A minibinder against peroxisome biogenesis protein 19-2-like

The surface covered by the binder was mostly helical and hydrophobic, rich in methionine, leucine and isoleucine, and bordered by a few acidic residues and a long loop carrying phenylalanines. It belongs to peroxisome biogenesis protein 19-2-like from flowering plants (Mesangiospermae), and the sequence used may be just one domain of that protein.

Target sequence: MESIVETMMQQLLSKEILYEPMKEIGERYPQWLEEHKASLSKEEYERYSHQHELIKELNGVYENEPNNFTRIVDLMQKMQECGQPPNDIVQELAPEFDFSNLGQLSPEMQESPQNCCIM

Starting binder, 69 residues: NKLKRAIRRLLRIMAILAIFYGGSEEAPEKLKEYIKEELKKETEDEEEAEEIAEMFKEMYEMLVEYLNQ

In silico complex, binder last:
Amino acid sequence: MESIVETMMQQLLSKEILYEPMKEIGERYPQWLEEHKASLSKEEYERYSHQHELIKELNGVYENEPNNFTRIVDLMQKMQECGQPPNDIVQELAPEFDFSNLGQLSPEMQESPQNCCIM
Amino acid sequence: NKLKRAIRRLLRIMAILAIFYGGSEEAPEKLKEYIKEELKKETEDEEEAEEIAEMFKEMYEMLVEYLNQ
């Protein structure tokens, strides 16, 4: 049973589904960070920079080791801990889906209270 | 064929939501309603669109739980 669920989750996180959008998202971070640097706190800037590094690392795994799902899942768990992305960036992938009003944290996420990056 | 392409595109949105917005209490229902409306553009069977959208919501919730382990 767990291997069936694991196979289904691996398909949802596969290169075929996620590589292009993750590559596109990652390519937007350098310019977005530069444009918003003055308005971001130090902590926010470091969080988004770390998120960008995780995305680049994930894209590298898709390019070089696309079946290394242990590594892919590990990176995605770290990305979840890093918090929400800049909405502008992900909004380009689904222009009609509104990412901006999704709230902040579920009660279950409060049990991991540290910010993803440095806290 | 159009339905299959739409479903594949929507799987990408669902996975992105799970990865980046997995802590949102509002995301599961918002995803379902979005998917239902997108599927209604591809099929006249509104009941089928609702059933498929509910399946996506359930898969999203499973994916979020999987990533939290």

All structures and binding effects described here were computed rather than measured, and they may be mistaken.

In the starting model, the binder's first helix reached from target Leu12 and Ile17 across to Pro85 and Val90. Its second helix lay against the target loop around Glu96, Phe97 and Leu102, and its third covered the target helices bearing Met9 and Gln77. A script chose the mutations, and each trial was built on and compared with the best design so far, called the baseline.

Trial 1 made Y21I in the first helix, where the tyrosine had touched target Gln84, Pro85, Val90, Phe99 and Leu102 and hydrogen-bonded to Asn87. The prediction placed Y21I above the starting design, and it became the baseline. Isoleucine kept only Gln84 and added Phe97, while binder Phe20 reached target Ile25. With so much contact given up, the gain has no obvious structural explanation.

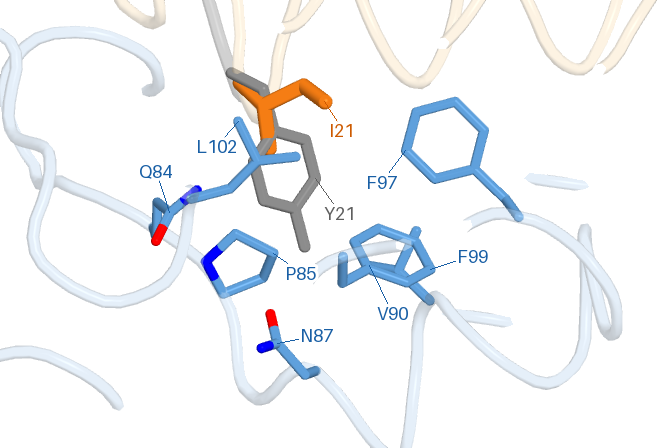
Y21I among target Gln84, Pro85, Asn87 and Phe97, with the old side chain gray, the new one orange and target residues blue. These views use one predicted model apiece and draw its polar contacts as dashes; the text counts only contacts that most of the models share.

Trial 2 made Y66F in the third helix. The tyrosine had rested against target Glu6, Met9 and Leu13, with a hydrogen bond to Glu6. The variant was predicted to preserve affinity, and the baseline stood. Phenylalanine stayed on Met9 and met target Phe69 and Val73, so new hydrophobic contact may have made up for the missing bond.

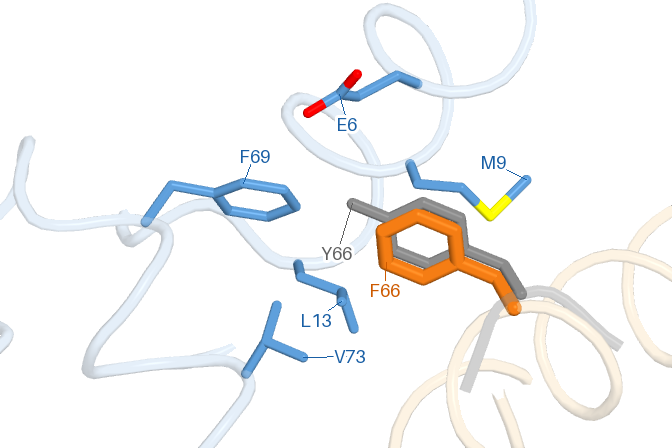
Y66F with target Glu6, Met9, Leu13, Phe69 and Val73.

Trial 3, M62L, changed a third-helix methionine that had lain across target Val5, Met8 and Met9. Carrying M62L, the binder was expected to bind like the baseline, and the mutation was not kept. Leucine only grazed Met9, which suggests that the methionine's wider reach contributed little.

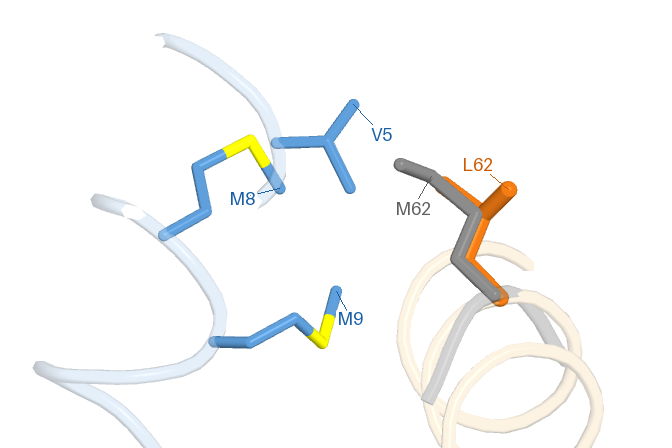
M62L beside target Val5, Met8 and Met9.

Trial 4 made I13R in the first helix, where isoleucine had touched target Ala94. Modelling put it level with the baseline, which stayed unchanged. Arginine kept Ala94 and extended to Pro95, amid small gains and losses elsewhere. The aliphatic part of its side chain probably stood in for the isoleucine.

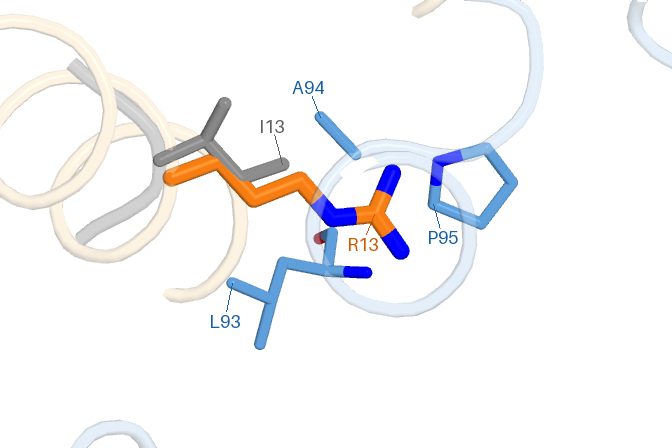
I13R near target Leu93, Ala94 and Pro95.

Trial 5, E25V, altered a glutamate in the loop after the first helix that had made no lasting contact with the target. The variant was computed to be neutral for affinity and was set aside. Valine found no steady partner either, so the side chain's chemistry presumably mattered little to the interface.

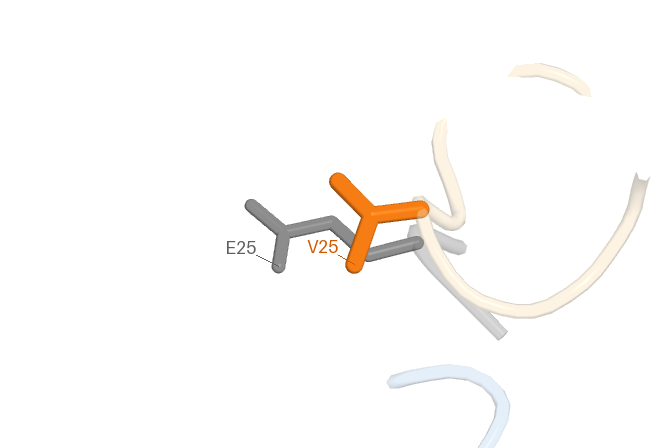
E25V in the binder loop, with no target residue close enough to draw.

Trial 6 made L63A, shortening a third-helix leucine that had contacted target Met9, Leu12 and Leu13. With alanine there, the binder was predicted to bind about as well as the baseline, and leucine was retained. Alanine reached only Met9, but binder Ala15 now met target Leu12, which may have offset some of the loss.

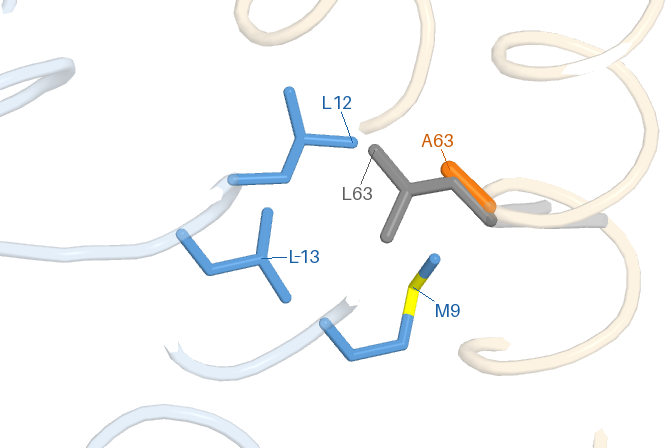
L63A facing target Met9, Leu12 and Leu13.

Trial 7 combined K30E+Y66F. Binder Lys30, in the second helix, had leaned on target Phe97 and Leu102, with a salt bridge to Asp98 and hydrogen bonds to Ser100, while Tyr66 had engaged target Glu6, Met9 and Leu13. The calculation left the pair level with the baseline, and neither was carried forward. Glu30 lost the polar links but lay against target Phe97, Asn101 and Leu102, and Phe66 sat as it had alone. Since Y66F by itself had been neutral, the lysine's polar links were probably worth little, as is common near solvent.

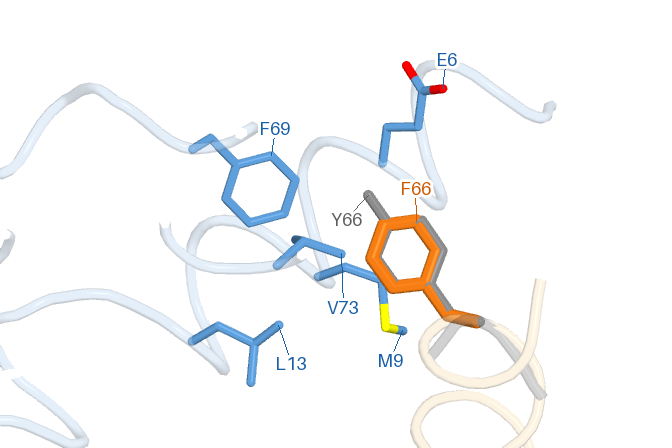
The Y66F mutation of the pair, with target Glu6, Met9, Leu13, Phe69 and Val73.

Trial 8, E38N, replaced a second-helix glutamate that had sat near the like charge of target Glu96. The variant was classed as affinity-preserving in the prediction and was not adopted. Asparagine made no stable target contact, although binder Tyr34 gained a hydrogen bond to the backbone of target Pro95. Any repulsion between the glutamates was apparently mild.

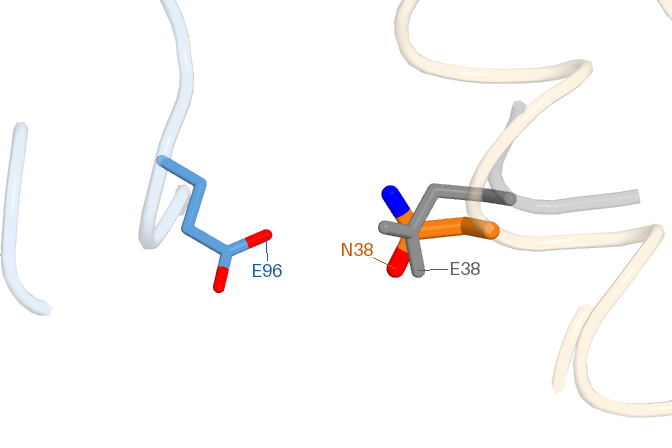
E38N opposite target Glu96.

Trial 9 made Y34F in the second helix, where the tyrosine had covered target Ala94, Glu96 and Phe97. Carrying Y34F, the binder was predicted to bind worse than the baseline, so tyrosine stayed. Phenylalanine held Glu96 and Phe97 but lost Ala94, and binder Arg12 lost its hydrogen bond to the backbone of target Glu16. The hydroxyl may have helped seat the ring in this version of the interface.

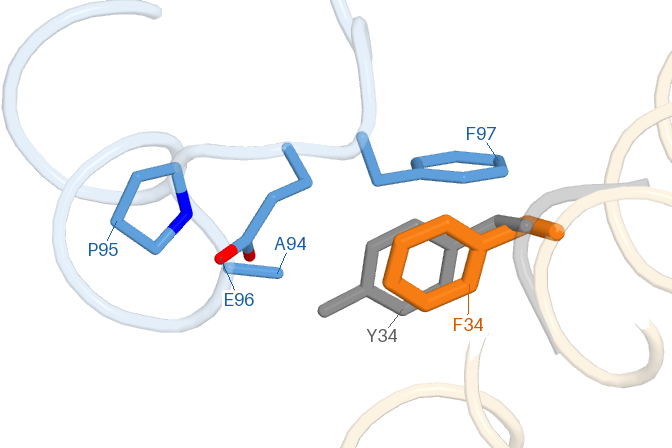
Y34F against target Ala94, Pro95, Glu96 and Phe97.

Trial 10, L31W, enlarged a second-helix leucine that had only brushed target Phe97. Modelling placed it below the baseline, and it was dropped. Tryptophan made fuller contact with Phe97, while binder Ile21 came away from target Gln84. The bulky ring may have disturbed the fit nearby.

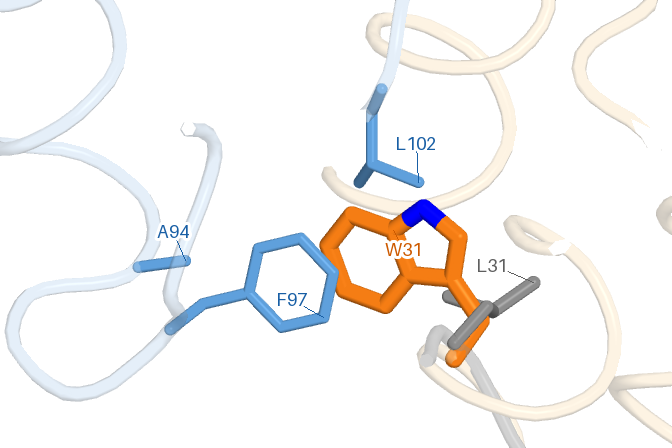
L31W with target Ala94, Phe97 and Leu102.

Trial 11 made R12Q in the first helix. The arginine had lain on target Ile17, hydrogen-bonded to the backbones of Glu16 and Ile17, and formed a salt bridge with Glu20. The variant was predicted to enhance affinity, making R12Q+Y21I the baseline. Glutamine kept both the Ile17 contact and its backbone bond, and added Pro21. Binder Arg8 took up the bond to target Glu16, and binder Ile16 reached target Met22. A shorter hydrogen-bond donor perhaps let the helix settle more snugly, outweighing the lost salt bridge.

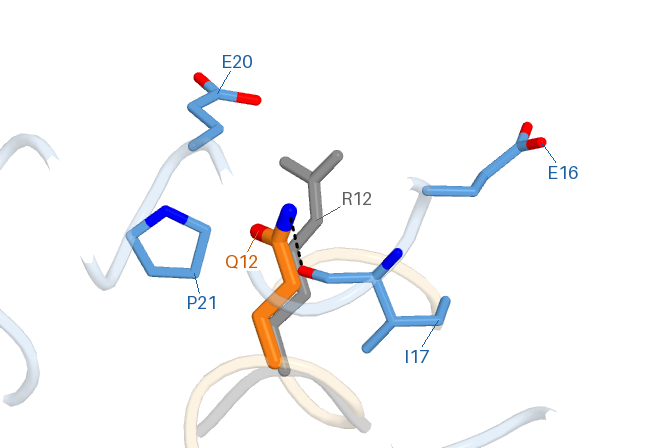
R12Q beside target Glu16, Ile17, Glu20 and Pro21.

Trial 12, E26K, reversed a charge early in the second helix, where glutamate had just skimmed target Asn101 and Leu102. The resulting binder was expected to bind much like the baseline, which was kept. Lysine touched Leu102, and the backbones of binder residues 25 and 26 hydrogen-bonded to that residue's backbone. Such bonds to a loop may do little more than replace bonds to water.

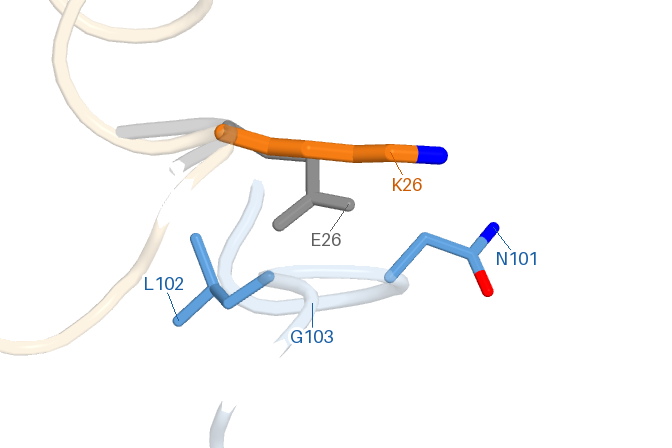
E26K near target Asn101, Leu102 and Gly103.

Trial 13 made Q12M, replacing the glutamine that had touched target Ile17 and Pro21 and bonded to the Ile17 backbone. The prediction put it far below the baseline, and glutamine remained. Methionine kept only Pro21, and binder Ile13, Ile16 and Ile21 lost target Leu93, Met22 and Phe97, respectively. Unlike arginine and glutamine, methionine has no side-chain donor, so the missing hydrogen bond had plausibly helped hold the helix in place.

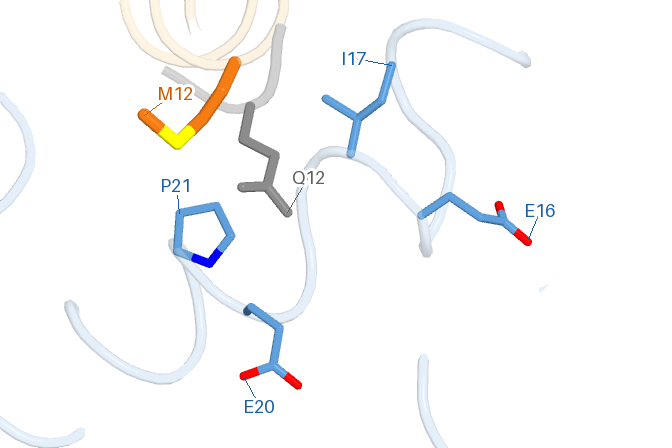
Q12M beside target Glu16, Ile17, Glu20 and Pro21.

Trial 14 combined F20V+Y34F. Binder Phe20, in the first helix, had nestled among target Met22, Ile55, Met79 and Pro85, and Tyr34 had covered target Ala94, Glu96 and Phe97. The pair was computed to preserve affinity and was not taken forward. Valine touched Pro85 and Val90, while Phe34 this time kept all the tyrosine's partners. Retaining Ala94 may explain the contrast with Y34F alone, but the baseline had also changed, and the two mutations cannot be separated. The contacts do not explain why losing the Phe20 ring was tolerated.

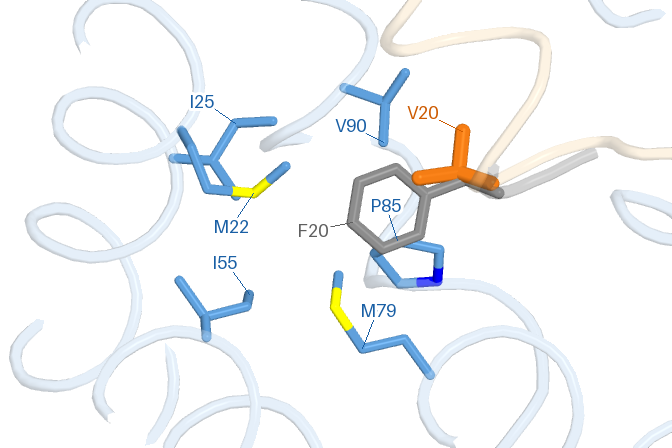
F20V among target Met22, Ile25, Ile55, Met79, Pro85 and Val90.

Trial 15 made Q12L+I19Y, both in the first helix. Gln12 had held target Ile17 and Pro21, and Ile19 had rested on target Met76 and Met79. Carrying both, the binder was predicted to bind far worse than the baseline, and they were discarded. Leucine touched target Pro21, Ile25 and Leu93 but lacked the bond to Ile17. Tyrosine kept both methionines, added target Leu18, Met22 and Leu58, hydrogen-bonded to Tyr62 and made a backbone bond with Gln80. Meanwhile, binder Ile16 lost target Leu18 and Pro21. The missing donor recalls Q12M, though crowding by the tyrosine could also have been responsible.

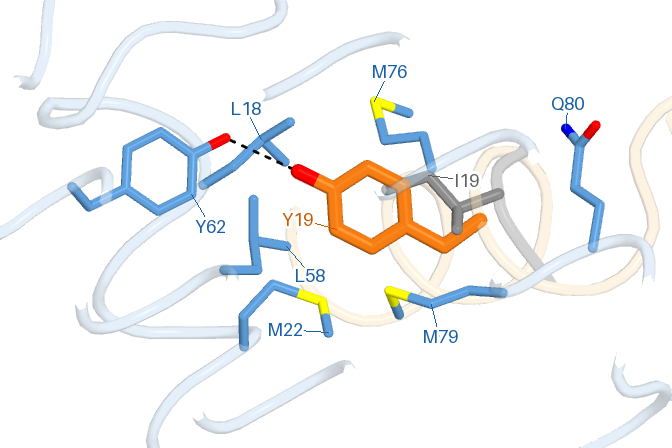
I19Y among target Leu18, Met22, Leu58, Tyr62, Met76, Met79 and Gln80.

Trial 16, M14F, changed a first-helix methionine that had touched target Leu12. The calculation placed it far below the baseline, so methionine stayed. Phenylalanine still met Leu12, but binder Met62 lost target Met8, binder Ile21 lost target Phe97, and binder Ser24 lost its bond to the backbone of target Leu102. These scattered losses suggest that a rigid ring could not replace the flexible chain without shifting the binder.

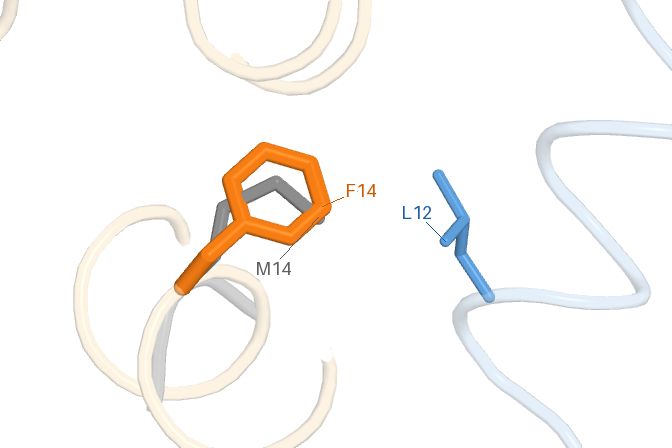
M14F against target Leu12.

Trial 17 combined L17I+I21Y in the first helix. Leu17 had touched target Phe97, and Ile21 had touched target Gln84, Phe97 and Leu102. The variant was predicted to enhance affinity and became the baseline. Binder Ile17 stayed on Phe97, and the restored tyrosine recovered its original contacts, including the hydrogen bond to target Asn87. Binder Ile19 also gained target Leu18, and binder Leu31 gained Phe97. Because removing this tyrosine had helped earlier, its value may depend on the residues at binder positions 12 and 17, but neither mutation can be credited separately.

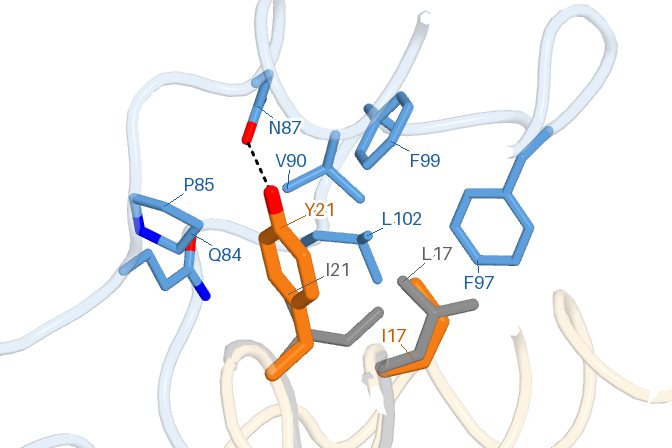
L17I+I21Y with target Gln84, Pro85, Asn87, Val90, Phe97, Phe99 and Leu102.

Trial 18 made Y34W+L67Q. Tyr34 had lain over target Ala94, Glu96 and Phe97, while Leu67, in the third helix, had touched target Met76 and bonded through its backbone to Gln77. With this pair, the binder was expected to bind far worse than the baseline, and neither was kept. Tryptophan retained the tyrosine's partners, whereas glutamine kept the backbone bond but lost Met76. Binder Lys30 also lost some contact with target Asp98 and Ser100. Extra bulk at 34, lost hydrophobic contact at 67, or both could account for the drop.

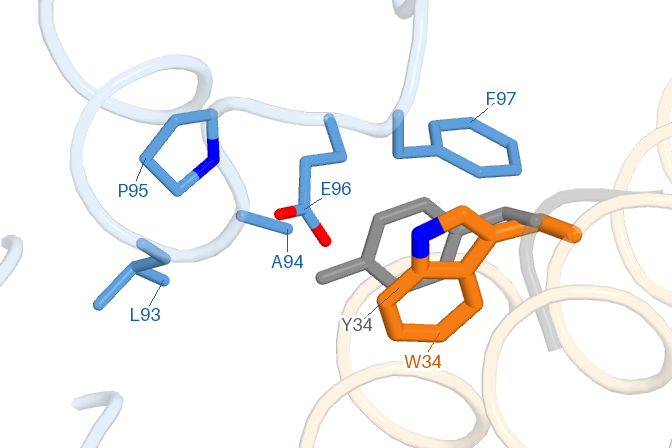
Y34W along the target stretch from Leu93 to Phe97.

Trial 19, Y66L, replaced the third-helix tyrosine, which in this baseline had rested on target Met9 and Leu13. Modelling placed it below the baseline, and tyrosine was retained. Leucine reached only Met9, and binder Met62 and Leu63 lost target Val5 and Leu12, respectively. Since phenylalanine had been tolerated here, the aromatic ring probably mattered more than the hydroxyl.

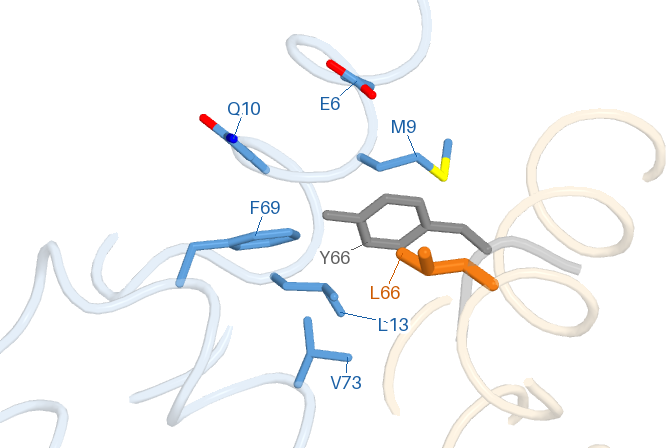
Y66L with target Glu6, Met9, Gln10, Leu13, Phe69 and Val73.

The best design overall came from trial 17. With position 21 back to tyrosine, it differed from the start only by R12Q+L17I, yet it was predicted to bind far better, and its interface was modelled with confidence.

Final binder: NKLKRAIRRLLQIMAIIAIFYGGSEEAPEKLKEYIKEELKKETEDEEEAEEIAEMFKEMYEMLVEYLNQ

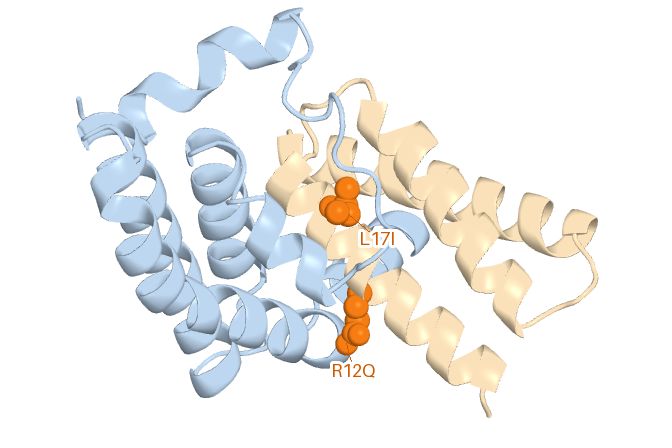
The whole final complex, with the target pale blue, the binder pale orange and the side chains that differ from the start as orange spheres.

The predictions favor a binder whose first helix presents a closely fitted hydrophobic face with a polar anchor. Position 12 did best as glutamine, hydrogen-bonded to the backbone of target Ile17, and position 14 preferred flexible methionine against target Leu12. Binder Ile16, Ile19 and Phe20 covered the patch around target Leu18, Met22, Met76 and Met79, although valine at 20 was tolerated in one pairing. Binder Ile17 and Tyr21 were favored as a pair, the former on target Phe97 and the latter spanning Pro85, Asn87 and Phe99. On the other helices, the models support leucine at 31, tyrosine at 34 and an aromatic ring at 66.

The changes tried at binder positions 13, 25, 26, 30, 38, 62 and 63, many of which altered charge, made little predicted difference. The predictions argue against a nonpolar side chain at 12, a large ring at 14 or 31, leucine at 66, and the combinations Q12L+I19Y and Y34W+L67Q. On this surface they favor side chains that leave their neighbors' contacts intact, even where a larger one would touch more of the target.